Substitutions in a minibinder against a Mycobacteriales zinc finger protein

The binder covers a broad, loop-rich surface of a zinc finger domain-containing protein from Mycobacteriales, where nonpolar patches lie among charged residues, many of them arginines. All structures and effects on binding here are a model's estimates, not measurements.

Target (possibly one domain of the protein): TCEVLSPPEVDALTARLGADPLRADADHERAGARIRRSRRAIGALLMDQALIAGVGNVYRAEVLFRHGISPFRPGTSITADEWDALWADLVELMPIGVTTGRMHVVRPEHDTGAPSYTKDRPRTYVYRRQGEPCRVCATPIAHKVMEGRNLFWCPTCQPAE

Starting binder: DLLAIIEDLISKKNYKKAFDVLFAHLYYLYGDDDDEDIYDDIYRDAYFILLRLIRNYRYRNGQ

The binder has three helices, and the third makes most of the contacts. Substituted residues always belong to the binder, and the partners they touch belong to the target.

The first step is p.Lys16Arg + p.Asp41Gln + p.Arg55Tyr. Lys16 touches target Cys2, Asp41 bonds to Asn57, Tyr127 and Arg149, and Arg55 hydrogen-bonds to the backbone of Leu17 and Gly18. Relative to the start, the predicted association weakens greatly. No reliable pose emerges, so the cause is uncertain, though losing the charge at 41 may contribute.

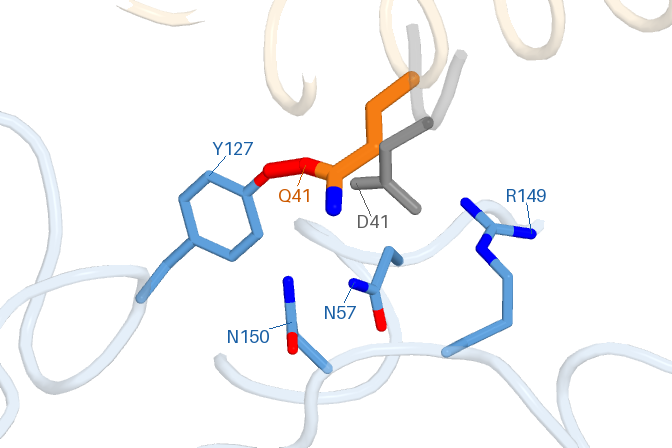
Position 41 in p.Asp41Gln, with the old side chain gray, the new one orange, and target Asn57, Tyr127, Arg149 and Asn150 blue. These views use one predicted model apiece and draw its polar contacts as dashes; the discussion ignores those that don't recur across predictions.

Next, p.Asp41Glu lengthens that same acid, the partner of target Asn57, Tyr127 and Arg149. The binder is expected to bind about as tightly as before, and Asp41 stays. Glutamate keeps the hydrogen bonds and swaps its salt bridge from Arg149 to Arg128, apparently an even trade.

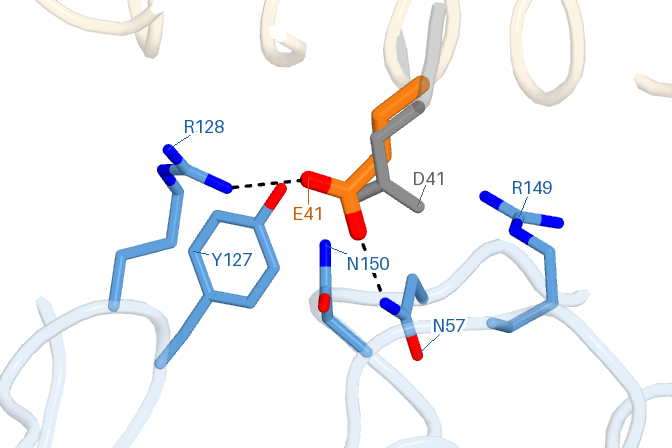
The p.Asp41Glu substitution amid target Asn57, Tyr127, Arg128 and Arg149.

In p.Leu29Gln + p.Tyr30Phe + p.Phe48Val, Leu29 only grazes target Gly101, Tyr30 rests on Val58 and Met103, and Phe48 meets Gln49. The predicted hold is tighter, and all three are kept. Gln29 hydrogen-bonds to the backbone of Gly101 and Met103, which a leucine side chain cannot do. Phe30 adds Tyr127, and Val48 still meets Gln49. Both the bonds and the packing may help.

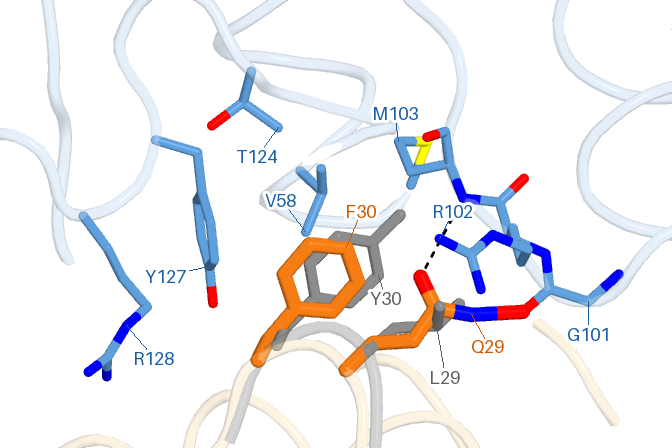
The p.Tyr30Phe and p.Leu29Gln substitutions near target Val58, Gly101, Met103 and Tyr127.

Then p.Arg52Ile replaces an arginine that lies against target Leu22, Ala53 and Gly54 and pairs with Asp20. Versus the best design so far, it is predicted to bind far better and is carried forward. Ile52 has the same neighbors without the salt bridge, and binder Leu2 gains a backbone bond to target Thr99. This largely nonpolar site probably suits a compact hydrophobic residue better than a long, charged one.

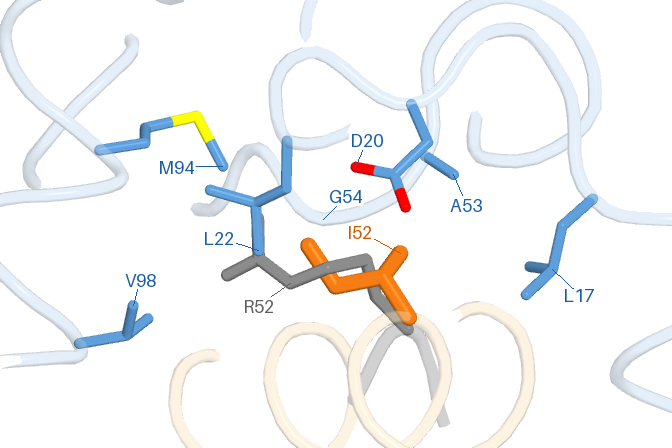
The p.Arg52Ile substitution among target Asp20, Leu22, Ala53 and Gly54.

With p.Arg44Leu, the step removes a positive charge lying against target Arg149. Predicted affinity is maintained, and Arg44 stays. Leucine also leans on Arg149, so any repulsion relieved seems minor or offset.

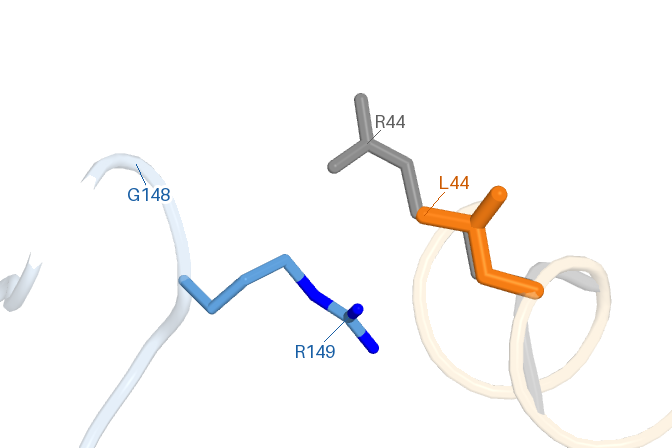
The p.Arg44Leu substitution beside target Gly148 and Arg149.

Now comes p.Phe30Tyr + p.Asp45Asn + p.Ile52Asn. Phe30 sits among target Val58, Met103, Thr124 and Tyr127, Asp45 bonds to Arg149 and the backbone of Asn57 and Val58, and Ile52 fills the Leu22 site. The modelled association weakens sharply, and the set is dropped. There is no dependable pose to inspect, but neutralizing 45 and making 52 polar are both plausible costs.

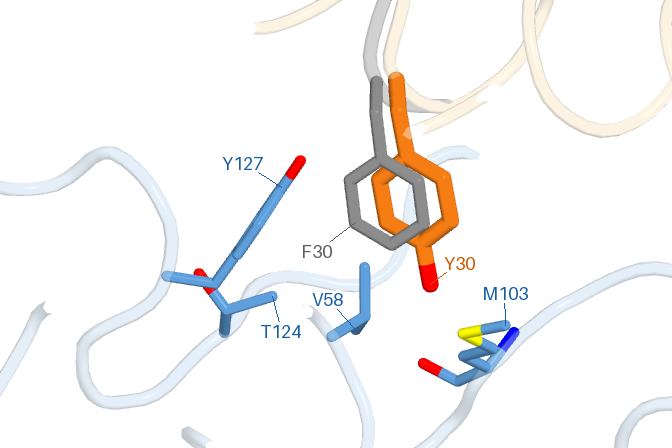
The p.Phe30Tyr substitution, overlaid on the earlier pose, with target Val58, Met103, Thr124 and Tyr127.

In p.Phe30Ala + p.Ile38Leu + p.Arg44Lys, the same ring changes along with Ile38, on target Arg128, and Arg44, on Arg149. This binder is expected to bind much less tightly and is set aside. Leu38 and Lys44 keep those partners, while Ala30 makes no lasting contact, making the missing ring the likeliest cause.

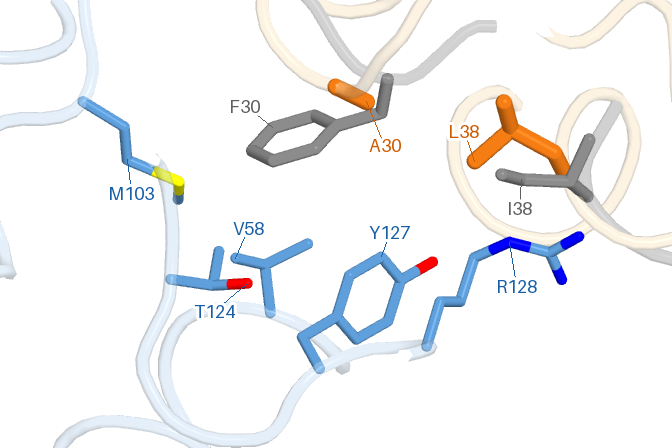
The p.Phe30Ala and p.Ile38Leu substitutions near target Val58, Met103, Tyr127 and Arg128.

The next step is p.Asp41Glu + p.Arg44Leu + p.Tyr59Asp. Asp41 bonds to target Asn57, Tyr127 and Arg149, Arg44 adjoins Arg149, and Tyr59 touches Arg23 and Asp25. The computed hold tightens, giving a new best design so far. Glu41 adds hydrogen bonds to Asn150, Leu44 rests on Arg149, and Asp59 forms a salt bridge with Arg23. A more negative binder plausibly suits these arginines. The first two substitutions each did little alone, which points to Asp59 or to the combination.

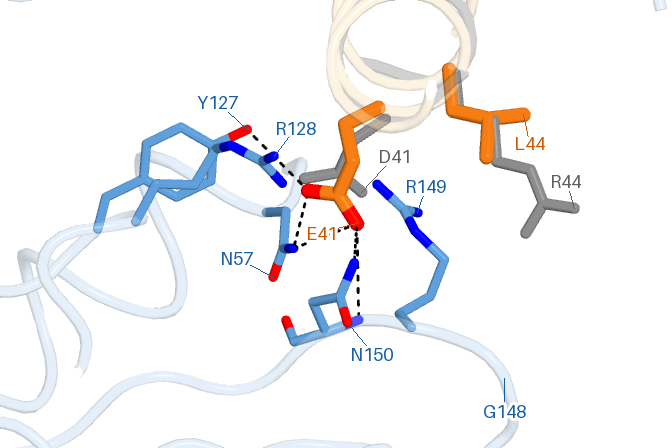
The p.Asp41Glu and p.Arg44Leu substitutions near target Asn57, Tyr127, Arg149 and Asn150.

In p.His25Arg + p.Ile38Asp + p.Ile54Val, His25 touches target Gly101, Ile38 touches Arg128, and Ile54 brushes Val10. The variant is predicted to bind far worse and is not kept. Val54 meets Val10 and Asp38 pairs with Arg128, but Arg25 approaches Arg102, and binder Leu26 and Gln29 lose target Met103. Repulsion may disturb the second helix's fit.

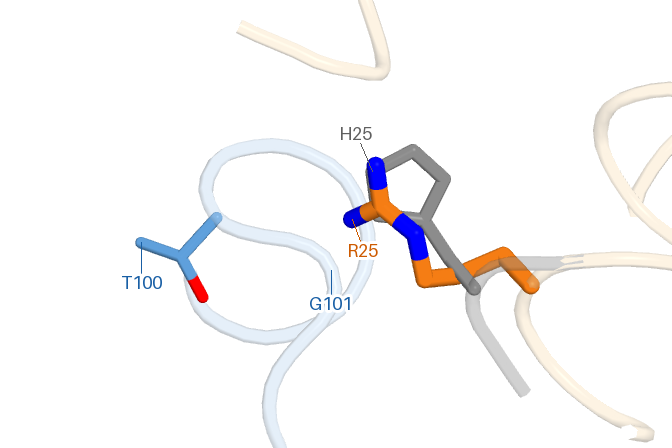
The p.His25Arg substitution beside target Thr100 and Gly101.

Next is p.Leu3Gln + p.Phe19His + p.Tyr47Leu, at residues touching target Val98, Cys2 and Leu5, respectively. Predicted affinity improves, and all three are adopted. Gln3 and Leu47 keep their partners, while His19 has no stable contact. Elsewhere, binder Tyr28 gains target Arg121 and binder Ile54 gains Thr14. The substituted residues' own contacts do not explain the improvement.

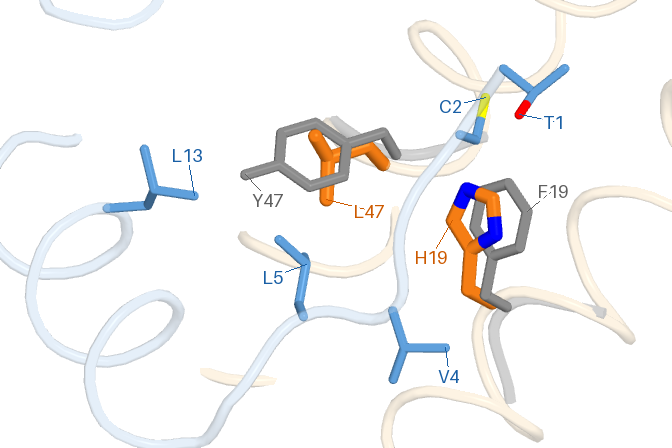
The p.Tyr47Leu and p.Phe19His substitutions near target Cys2, Val4 and Leu5.

In p.Tyr28His + p.Leu51Ile + p.Asn56Phe, Tyr28 lies on target Asp120 and Arg121, Leu51 on Leu13 and Thr14, and Asn56 hydrogen-bonds to Asp20 and Arg23. The predicted association is much weaker, and the set is discarded. The binder shifts: His28 loses contact, Ile51 moves to Leu17, and Phe56 only skims Leu22. Lost packing and lost hydrogen bonds probably both count.

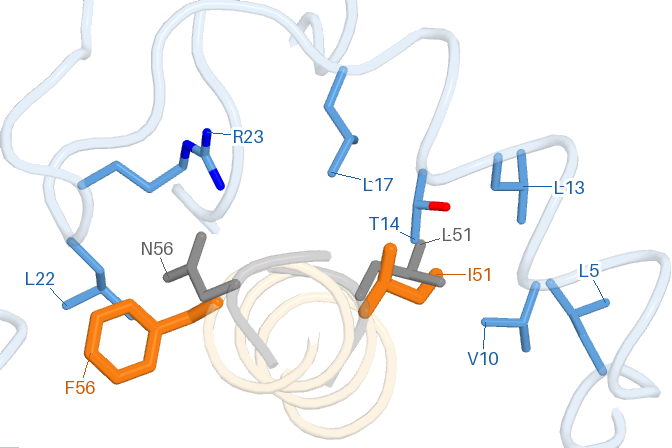
The p.Leu51Ile and p.Asn56Phe substitutions near target Leu13, Thr14, Leu17, Leu22 and Arg23.

Then comes p.Leu2Val + p.Tyr43His + p.Ile49Lys. Leu2 makes a backbone bond to target Thr99, Tyr43 contacts Cys2 and Glu3, and Ile49 lightly touches Gly54, Val98 and Met103. The binder is expected to bind far less tightly, so none is kept. Its placement is uncertain, but lysine's charge may be costly in such nonpolar surroundings.

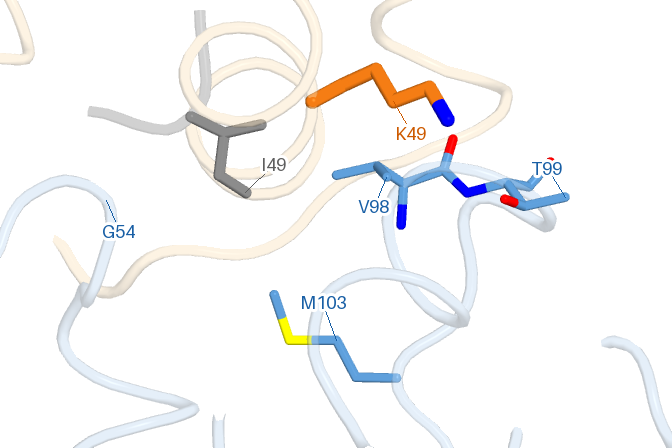
The p.Ile49Lys substitution, overlaid on the earlier pose, with target Gly54, Val98 and Met103.

In p.Phe30Leu + p.Asp45Thr + p.Val48Tyr, Phe30 occupies the target's Val58 and Met103 patch, Asp45 bonds to Arg149 and nearby backbone, and Val48 touches Gln49 and Gly54. The modelled hold is much looser, and the set is dropped. Tyr48 keeps its neighbors, but Leu30 reaches only Val58 and Thr45 loses the bonds. Either loss could be responsible.

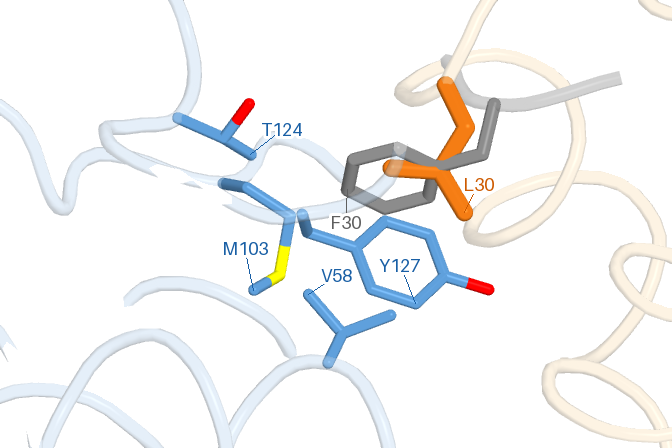
The p.Phe30Leu substitution with target Val58, Met103, Thr124 and Tyr127.

The substitution p.Asp40His changes a residue that scarcely reaches target Thr1. It is predicted to bind about equally well, and Asp40 stays. Histidine finds no regular partner, suggesting that this position is peripheral.

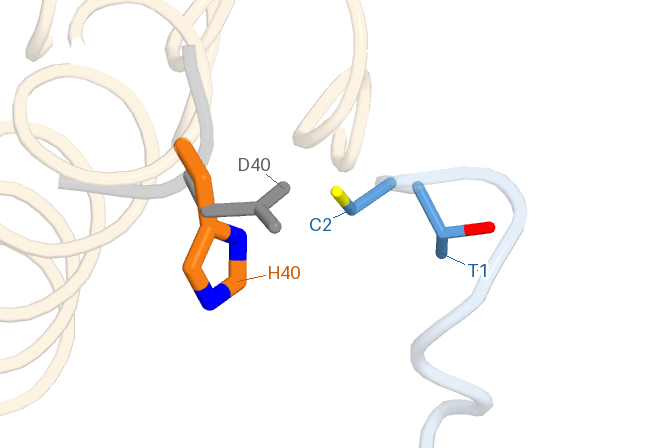
The p.Asp40His substitution near target Thr1 and Cys2.

In p.Tyr28His + p.Phe30Tyr + p.Leu51Gln, the old residues cover target Asp120 and Arg121, the Val58 and Met103 patch, and Leu13 and Thr14, respectively. Computed affinity worsens greatly, and none is retained. His28 again loses contact, Tyr30 trades Met103 and Thr124 for Pro122, and Gln51 moves to Leu17. More polar side chains probably fit these packing sites poorly, though their shares cannot be separated.

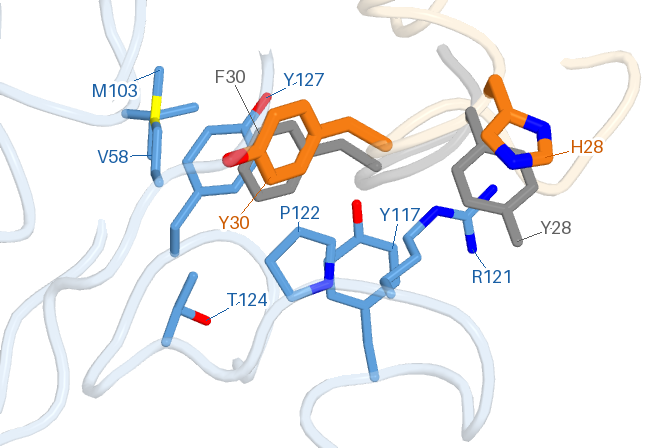
The p.Phe30Tyr and p.Tyr28His substitutions near target Val58, Met103, Arg121, Pro122 and Tyr127.

In p.Tyr15Leu + p.Tyr28Phe + p.Gln29Leu, Tyr15 rests on target Val10, Tyr28 on Asp120 and Arg121, and Gln29 hydrogen-bonds to the backbone of Met103 and Pro122. The predicted association weakens greatly, and the set is dropped. Leu15 hardly reaches Val10, Phe28 moves to Tyr117, and Leu29 touches Pro122 without those bonds. The second helix seems to lose its anchoring.

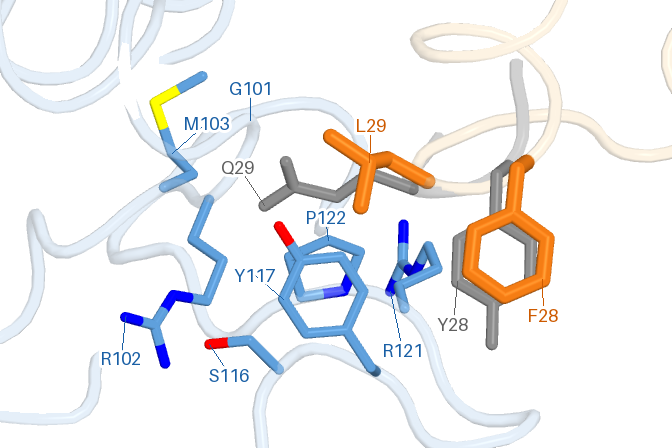
The p.Gln29Leu and p.Tyr28Phe substitutions near target Met103, Tyr117, Arg121 and Pro122.

The best design overall comes from the p.Leu3Gln + p.Phe19His + p.Tyr47Leu step and includes every substitution adopted before it. Its interface is modelled with confidence, and it is predicted to bind far better than the start.

Final binder: DLQAIIEDLISKKNYKKAHDVLFAHLYYQFGDDDDEDIYDEIYLDALVILLILIRNYRDRNGQ

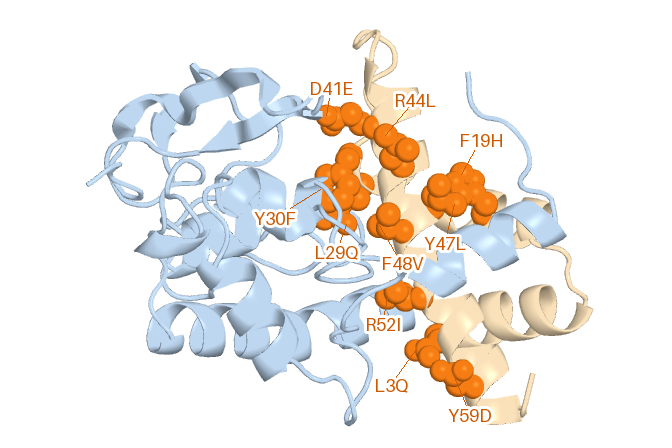
The final complex, with the target pale blue, the binder pale orange, and side chains that differ from the start as orange spheres.

The predictions most clearly favor a compact hydrophobic residue at binder position 52, against target Leu22, Ala53 and Gly54. Evidence from grouped substitutions is less direct, but favors phenylalanine at 30 on target Val58, Met103 and Tyr127, leucine at 51 on Leu13 and Thr14, and tyrosine at 28 on Asp120 and Arg121. It also favors glutamine at 29 for bonding to the target's backbone, asparagine at 56 for Asp20 and Arg23, and acids at 41, 45 and 59 facing the target's arginines. Binder positions 40 and 44 tolerate the changes tried.

The predictions argue against shrinking the ring at 30, neutralizing 41 or 45, and placing positive charge at 25, 49 or 52. A salt bridge alone is no guarantee: the one large predicted gain from a single substitution gives one up.